The target is the protein ApaG from Gammaproteobacteria.

Target sequence: MNQVNKVDITVETQYLKNQIPGKDKYAFAYKISIHNNGQQSVQLLNRYWLITDGNGEKTEVQGAGVIGEQPHIQIGDSFQYTSGAVLDTPVGTMQGYYEMQREDGERFQAEINVFSLAVPNAVN

Starting nanobody (VHH), numbered sequentially rather than by an antibody scheme: QLQLVESGGGLVQAGGSLRLSCTASGSTIQMGWFRQGPGKEREFVAYIYGFQTYTYYADSVKGRFTISRDNAKNTLYLQMNSLKSEDTAVYYCAAYDLPSDDVSVWGKGTRVTVSS

Predicted complex (target, then binder):
Amino acid sequence: MNQVNKVDITVETQYLKNQIPGKDKYAFAYKISIHNNGQQSVQLLNRYWLITDGNGEKTEVQGAGVIGEQPHIQIGDSFQYTSGAVLDTPVGTMQGYYEMQREDGERFQAEINVFSLAVPNAVN
Amino acid sequence: QLQLVESGGGLVQAGGSLRLSCTASGSTIQMGWFRQGPGKEREFVAYIYGFQTYTYYADSVKGRFTISRDNAKNTLYLQMNSLKSEDTAVYYCAAYDLPSDDVSVWGKGTRVTVSS
């Protein structure tokens, strides 16, 4: 289905203990690796995140680029970045997509499967 | 709310070095530097997430600039080495809002001029 637009996204997460002031706030890092296995170079134009905390409260995030950039990713290359989320609960999830543009001008969505953010030993 | 004050800008010769500072009125976990050159759009330079855990640099400055922070002083730094004329810009300190991952607070900027 997506052989022409094959973009492989992997996510690594980490809890960042004691890195924000205040109690009942939980800082997490997520490292995103975006690998272009498709047949054209692509540019990341926009992002969308759905963030669900441990109480089931949802936050939607959307905007241009990531970390202030709209990177171009050549065939066979990867782009990696790390950003984060601050939750009111020790567990939660994130999911979403990037809107990509091929060099021929066509746009597509590269899905990011749901992943967990958790303080160690809060989910098992 | 959170306020950001930059300092350390000035005139420097090409090939030289300069260190910018940004003092924050409170603690924030994700900060960065942007710059705006004459007649150009504001562009990303570098960011730091966590207490120096993760950094990222625009390709144009990678290997020449280093972002760091002193968490005890709520101060963000940008060490700029091997400066080029194209680095001439107003440099802005920025704090990001999480989880939106967008800049929510801008400093007033500090001017860096690189002479040939």
């Amino acid at each position: 289905m997506n052989q022409v637009n094959k973009v492989d996204i992997t996510v690594e997460t980490q809890y960042l203990k004691n890195q924000i002031p205040g109690k009942d706030k939980y800082a997490f890092a997520y490292k995103i690796s975006i690998h272009n296995n498709g047949q054209q170079s692509v540019q990341l134009l926009n992002r969308y995140w759905l963030i669900t905390d441990g109480n089931g409260e949802k936050t939607e995030v959307q905007g241009a680029g990531v970390i202030g950039e709209q990177p171009h990713i050549q065939i066979g290359d990867s782009f990696q970045y790390t950003s984060g989320a601050v939750l009111d609960t020790p567990v939660g999830t994130m999911q979403g997509y990037y809107e990509m543009q091929r060099e021929d001008g066509e746009r597509f969505q590269a899905e990011i499967n749901v992943f967990s953010l958790a303080v160690p030993n809060a989910v098992n | 709310q959170l306020q950001l004050v930059e300092s350390g800008g000035g005139l420097v010769q090409a090939g030289g070095s300069l260190r910018l500072s940004c003092t924050a009125s409170g603690s924030t976990i994700q900060m960065g530097w942007f710059r705006q050159g004459p007649g150009k759009e504001r562009e990303f330079v570098a960011y730091i997430y966590g207490f120096q855990t993760y950094t990222y640099y625009a390709d144009s400055v990678k290997g020449r600039f280093t972002i760091s922070r002193d968490n005890a002083k709520n101060t963000l730094y940008l060490q700029m080495n091997s400066l080029k004329s194209e680095d001439t810009a107003v440099y802005y300190c920025a704090a990001y809002d999480l989880p939106s991952d967008d800049v929510s607070v801008w400093g007033k900027g500090t001017r860096v001029t690189v002479s040939s």

Every structure and every effect on binding described here comes from computation, and none from experiment.

## Candidate 1: S100E

Is the S100E variant predicted to hold onto the target as well as the starting design does?

Yes, about as well. Binder residue 100 hydrogen-bonds to the target's Arg47 through its backbone, which glutamate offers just as serine does. The starting design remains the baseline.

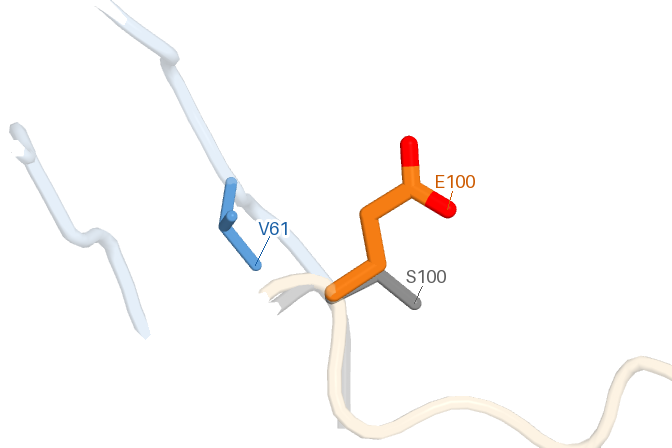
S100E is shown with the old side chain in gray, the new one in orange and the target's Val61 in blue. These views use one predicted model apiece and draw its polar contacts as dashes; the text follows the consensus of the predictions, so the two can differ.

## Candidate 2: Y49N

What does Y49N do to predicted binding?

It weakens it. The binder's Tyr49 lies against target residues Leu16, Phe28, Ala29, Ser83 and Gly84, and hydrogen-bonds to the Phe28 backbone. Asparagine cannot be placed reliably and is probably too short to cover this patch, so tyrosine stays.

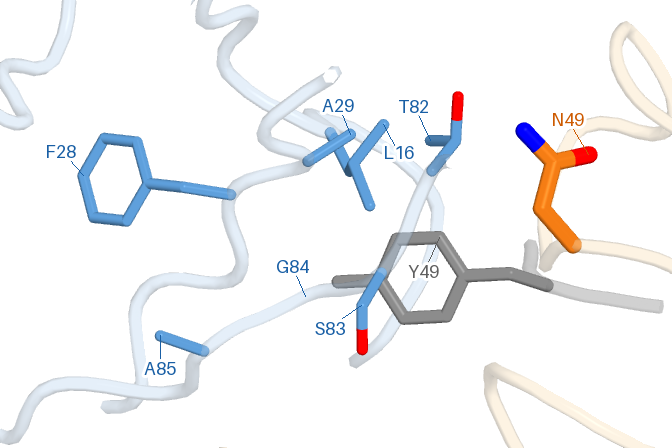
Y49N is shown with target residues including Leu16, Phe28, Ala29 and Ser83.

## Candidate 3: D101P

How does D101P look for binding?

Poor; predicted binding deteriorates. The binder's Asp101 hydrogen-bonds to the target's Ser83, while proline's placement is uncertain. Proline has no polar side chain to make that bond and may also constrain the loop. Aspartate is kept.

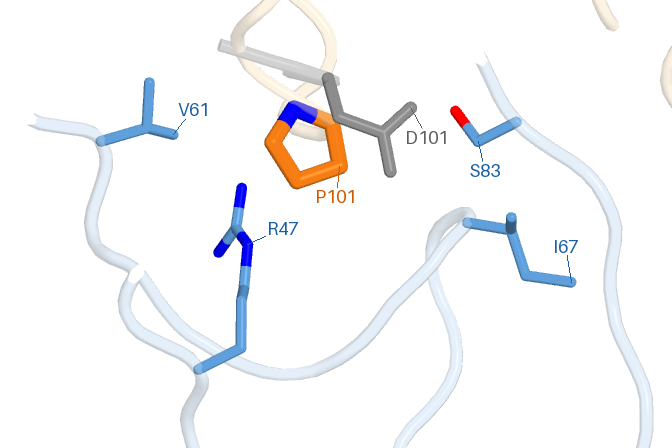
D101P appears with the target's Arg47, Val61, Ile67 and Ser83.

## Candidate 4: P99F

Is P99F predicted to give a better binder, a worse one or an equivalent one?

A far worse one. The binder's Pro99 rests against the target's Ile51 and Ala85, and phenylalanine finds no well-defined position in its place. A broad, rigid ring may fit poorly here despite the hydrophobic neighbors. The baseline is unchanged.

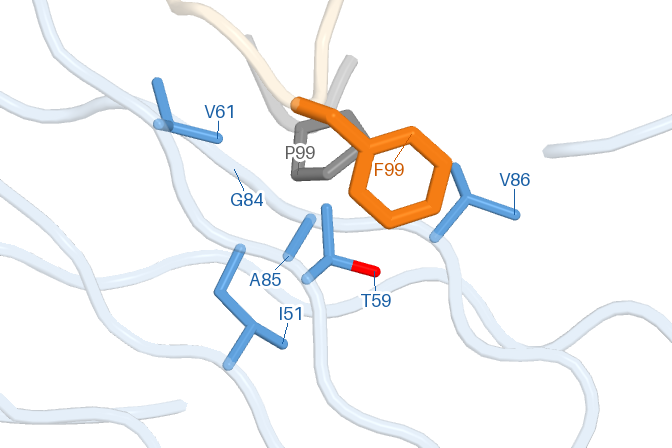
P99F is drawn among target residues including Ile51, Ala85 and Val86.

## Candidate 5: F51Y

If F51Y goes into the binder, is the modelled complex more or less stable?

About equally stable. Either residue leans on the target's Gln19 and hydrogen-bonds to it through the binder backbone. The added hydroxyl gains no partner, and Phe51 stays in the baseline.

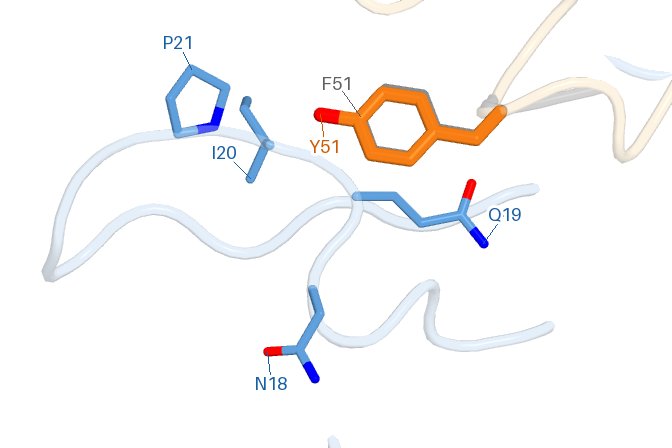
F51Y is shown beside the target's Asn18, Gln19, Ile20 and Pro21.

## Candidate 6: Y56V

Does the Y56V variant gain or lose predicted affinity for the target?

It loses predicted affinity. The binder's Tyr56 sits against the target's Ile67, whereas valine has no reliable placement. Valine is hydrophobic, but it lacks tyrosine's reach and polar tip, which may explain the loss. Tyrosine is retained.

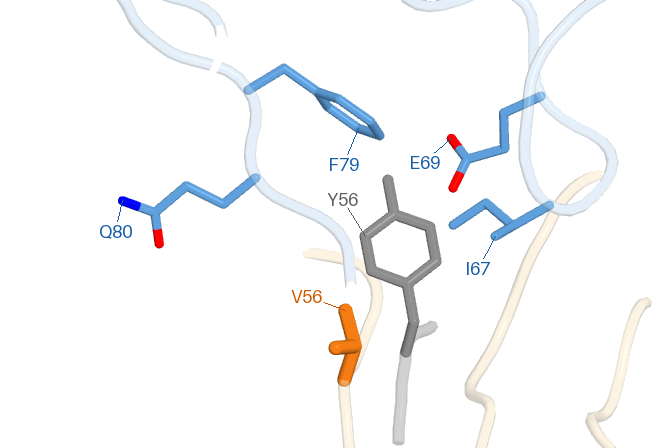
Y56V appears with the target's Ile67, Glu69, Phe79 and Gln80.

## Candidate 7: P99R

Is the P99R variant expected to hold onto the target as well as before?

Yes, and far better. Arginine gives up proline's contacts with the target's Ile51 and Ala85, but lies along Val86 and forms a salt bridge with Asp88. The binder's Asp101 also gains a hydrogen bond to target Tyr30 and settles against target Arg47 in a salt bridge.

These gains apparently outweigh having the target's Lys25, another positive charge, close by. A long, flexible side chain with a charged tip seems to suit a position where phenylalanine does not. P99R joins the baseline.

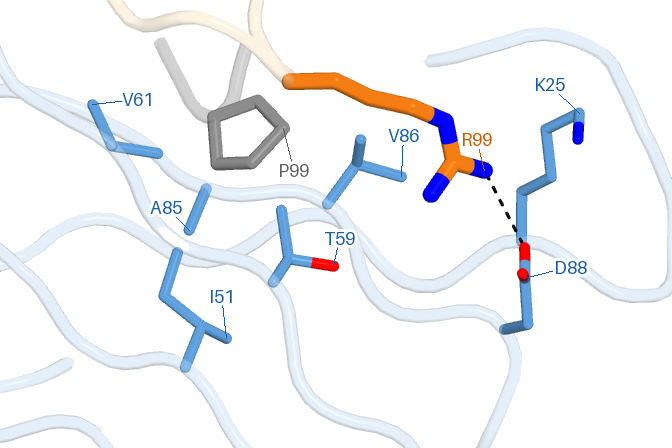
P99R is shown with target residues including Lys25, Ile51, Val86 and Asp88.

## Candidate 8: Y49W

What does Y49W do to binding in the model?

It weakens it greatly. Tryptophan still touches the target's Leu16, Ser83 and Gly84, but loses Ala29 and the hydrogen bond to the Phe28 backbone. The binder's Leu98, Arg99 and Asp101 also lose their respective contacts with target Gly84, Val86 and Tyr30. The larger ring probably disturbs the fit of this neighboring binder loop, and the substitution is dropped.

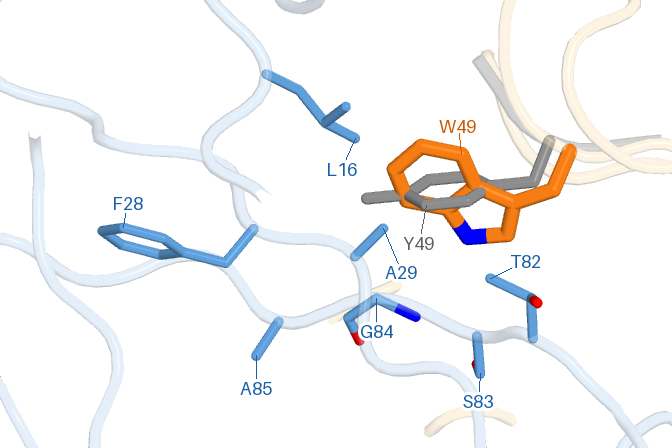
Y49W is drawn with target residues including Leu16, Phe28, Ala29 and Gly84.

## Candidate 9: Y47Q

How does Y47Q look for predicted binding?

Poor, as it declines. Like the binder's Tyr47, glutamine touches the target's Ile67 and hydrogen-bonds to the Thr82 backbone. However, it no longer nestles against Thr82, and binder Arg99 loses contact with target Val86. The ring seems to add something beyond the hydrogen bond, and tyrosine stays.

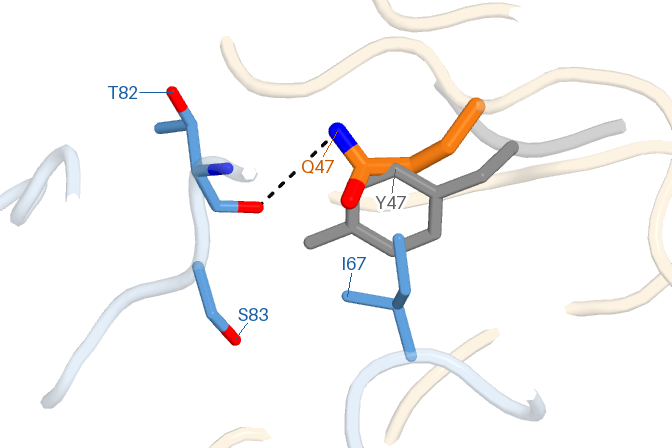
Y47Q appears beside the target's Ile67, Thr82 and Ser83.

## Candidate 10: Y54V

Is the Y54V variant a better, worse or equivalent binder?

A much worse binder, by prediction. The binder's Tyr54 hydrogen-bonds to the target's Gln14 and covers Ala29 and Thr82. Valine cannot be positioned with confidence, and its short, branched side chain probably fails to reach the surface that the ring covers. The baseline stands.

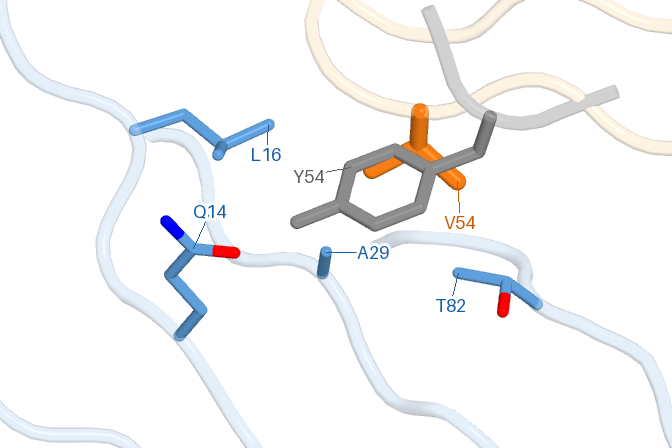
Y54V is shown with the target's Gln14, Leu16, Ala29 and Thr82.

## Candidate 11: T53G

With T53G in the binder, is the complex predicted to be more or less stable?

More stable. Neither threonine nor glycine makes a lasting contact with the target, but the adjacent binder residue Gln52 gains a hydrogen bond to target Gln19. Glycine allows backbone angles that threonine resists, so it may help its neighbor turn toward that partner. T53G is carried forward alongside P99R.

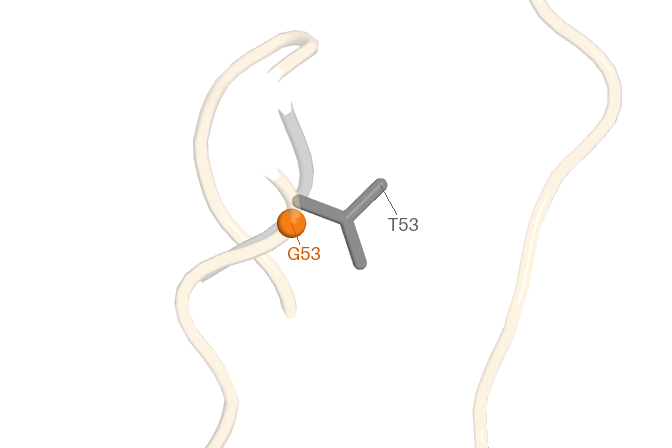
T53G is shown with no target residue near enough to be drawn.

## Candidate 12: F51G

Does the F51G variant gain or lose affinity?

It is predicted to lose affinity. Glycine keeps the backbone hydrogen bond to the target's Gln19 but has no ring to lay against it, and binder Gln52 loses its own bond to Gln19. A new contact between binder Tyr49 and target Thr82 evidently does not compensate. Since tyrosine is tolerated at position 51, the ring appears useful, and Phe51 remains.

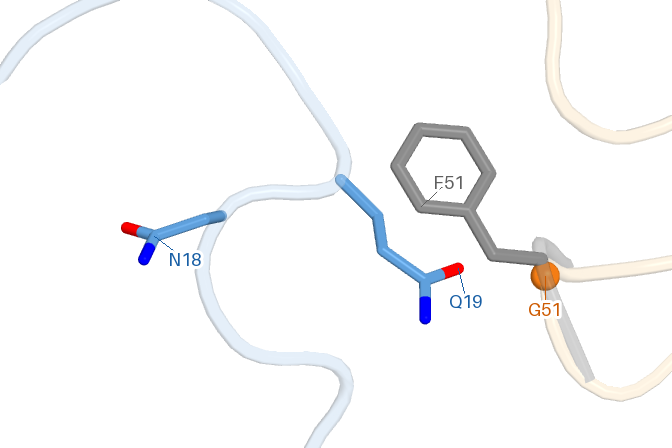
F51G is drawn next to the target's Asn18 and Gln19.

## Candidate 13: L98I

In the model, does the L98I variant still hold onto the target as well as the baseline?

No, it holds on far less well. The binder's Leu98 touches the target's Gly84 and Val86, and isoleucine keeps both while adding Ala85. The contacts do not explain the loss. Leucine is kept.

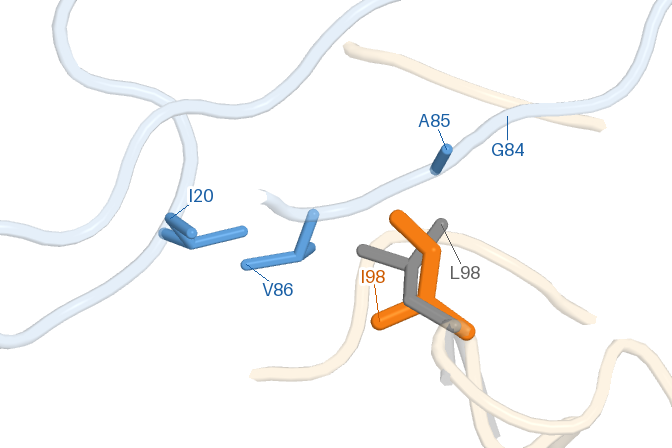
L98I appears with the target's Ile20, Gly84, Ala85 and Val86.

## Candidate 14: Q52L

What effect does Q52L have on computed binding?

It weakens it sharply. The binder's Gln52 hydrogen-bonds to the target's Gln19, whereas leucine's nonpolar side chain cannot and finds no consistent contact of its own. This supports the idea that T53G helps by way of that bond. Glutamine stays.

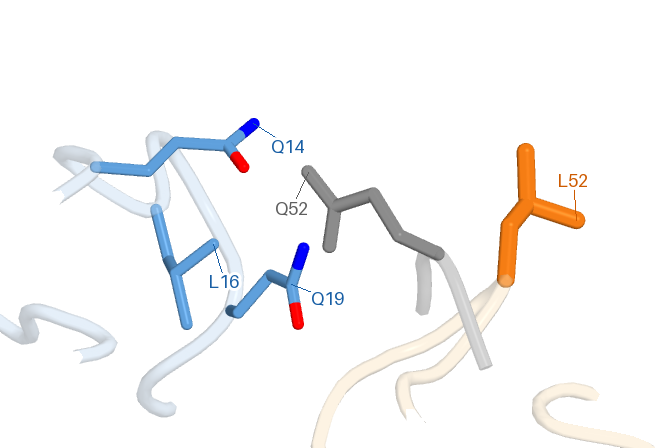
Q52L is shown near the target's Gln14, Leu16 and Gln19.

## Candidate 15: D101H

How does binding look with D101H?

Poor; it is predicted to worsen. The binder's Asp101 hydrogen-bonds to the target's Tyr30 and Ser83 and forms a salt bridge with Arg47. Histidine keeps the Tyr30 bond and a backbone bond to Arg47, and presses against target Tyr30, Val61 and Ala85.

The salt bridge and the Ser83 bond disappear, however, as does the backbone bond from binder Ser100 to Arg47. Added surface contact seems a poor trade for this polar network, and aspartate is retained.

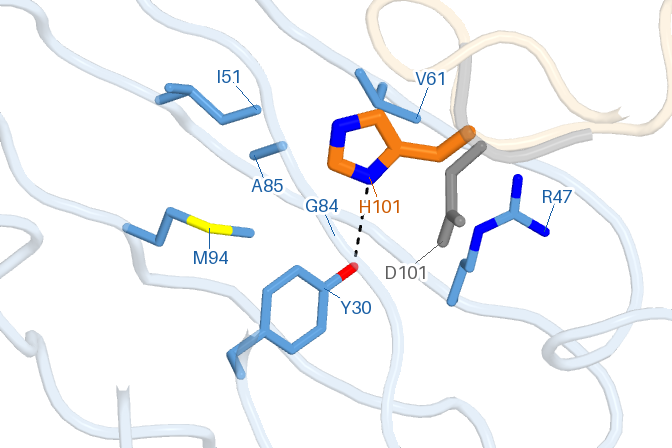
D101H is drawn among target residues including Tyr30, Arg47, Val61 and Ala85.

## Candidate 16: Y56F

Does Y56F make for a better, worse or equivalent binder in the prediction?

A far worse binder. In the current baseline, the binder's Tyr56 touches the target's Ile67 and Phe79 and hydrogen-bonds to Glu69. Phenylalanine touches all three but cannot make the bond. Binder Tyr96 also stops resting on target Ile67, and binder Asp101 loses its bond to target Tyr30. The hydroxyl may therefore help seat the wider interface, and tyrosine stays.

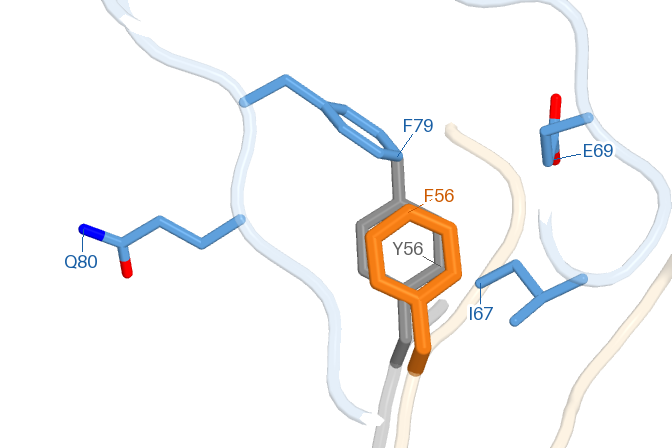
Y56F is shown with the target's Ile67, Glu69, Phe79 and Gln80.

## Candidate 17: Y96L

If the binder carries Y96L, is the computed complex more or less stable?

Much less stable. The binder's Tyr96 both lies against the target's Ile67 and hydrogen-bonds to its backbone. Leucine has no clearly defined placement, and probably lacks the reach as well as the hydroxyl for this double role. The substitution is not kept.

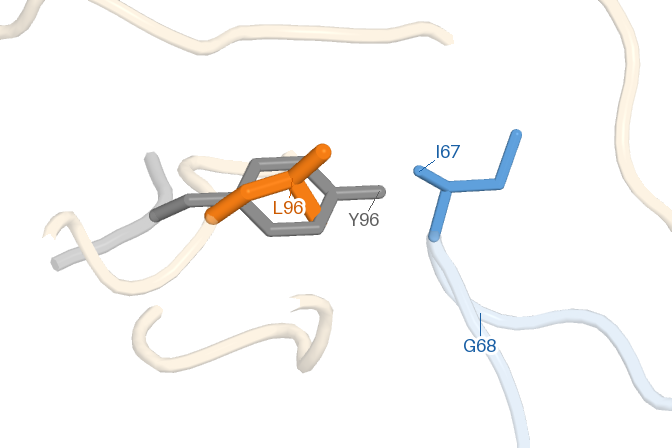
Y96L appears beside the target's Ile67 and Gly68.

## Candidate 18: Y54F

Is the Y54F variant expected to gain or lose affinity?

It is expected to gain affinity. In the baseline, the binder's Tyr54 hydrogen-bonds to the target's Gln14 and touches Thr82. Phenylalanine gives up the bond but contacts both Thr82 and Ala29. Taken with Y54V, this suggests that the ring is what matters here, and that it may settle better without the hydroxyl. Y54F joins the baseline.

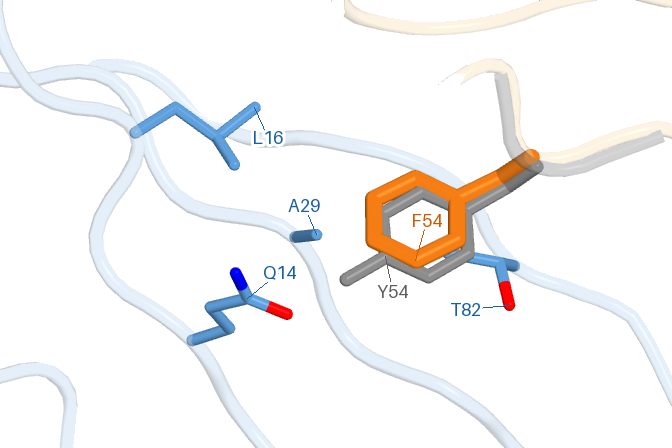
Y54F is drawn with the target's Gln14, Leu16, Ala29 and Thr82.

## The resulting design

The best design overall carries T53G, Y54F and P99R. It is predicted to bind far better than the start, and its interface is modelled with confidence.

Final sequence: QLQLVESGGGLVQAGGSLRLSCTASGSTIQMGWFRQGPGKEREFVAYIYGFQGFTYYADSVKGRFTISRDNAKNTLYLQMNSLKSEDTAVYYCAAYDLRSDDVSVWGKGTRVTVSS

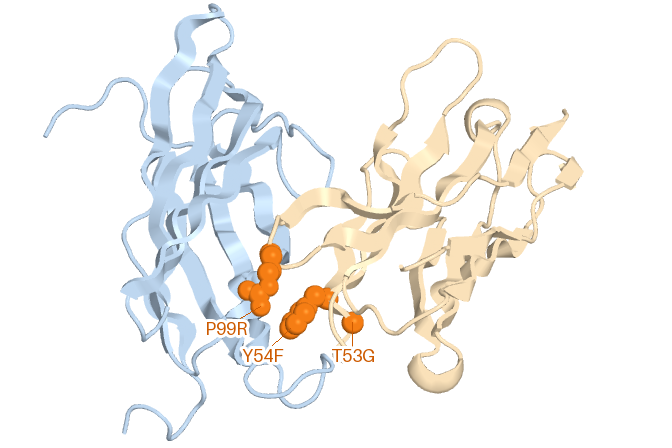
The whole final complex is shown with the target in pale blue, the binder in pale orange and the side chains that differ from the start as orange spheres.

The predictions favor a binder that lays aromatic rings across the target's strands and its Ile67 loop. Tyrosine is preferred at binder positions 47, 49, 56 and 96, where it combines surface contact with hydrogen bonds to the target's Thr82 backbone, Phe28 backbone, Glu69 and Ile67 backbone, respectively. Position 54 does best with phenylalanine over target Ala29 and Thr82.

They also favor complementary charges, with binder Arg99 facing target Asp88 and binder Asp101 facing target Arg47. Beside these, position 98 prefers leucine, while position 100 accepts serine or glutamate. Near the target's Gln19, the preferred binder residues are phenylalanine or tyrosine at 51, glutamine at 52 and glycine at 53.

On the binder, the predictions argue against trading these rings for smaller side chains, enlarging Tyr49 to tryptophan, removing the Tyr56 hydroxyl or giving up the charge of Asp101. They likewise disfavor leucine at 52, isoleucine at 98 and phenylalanine at 99.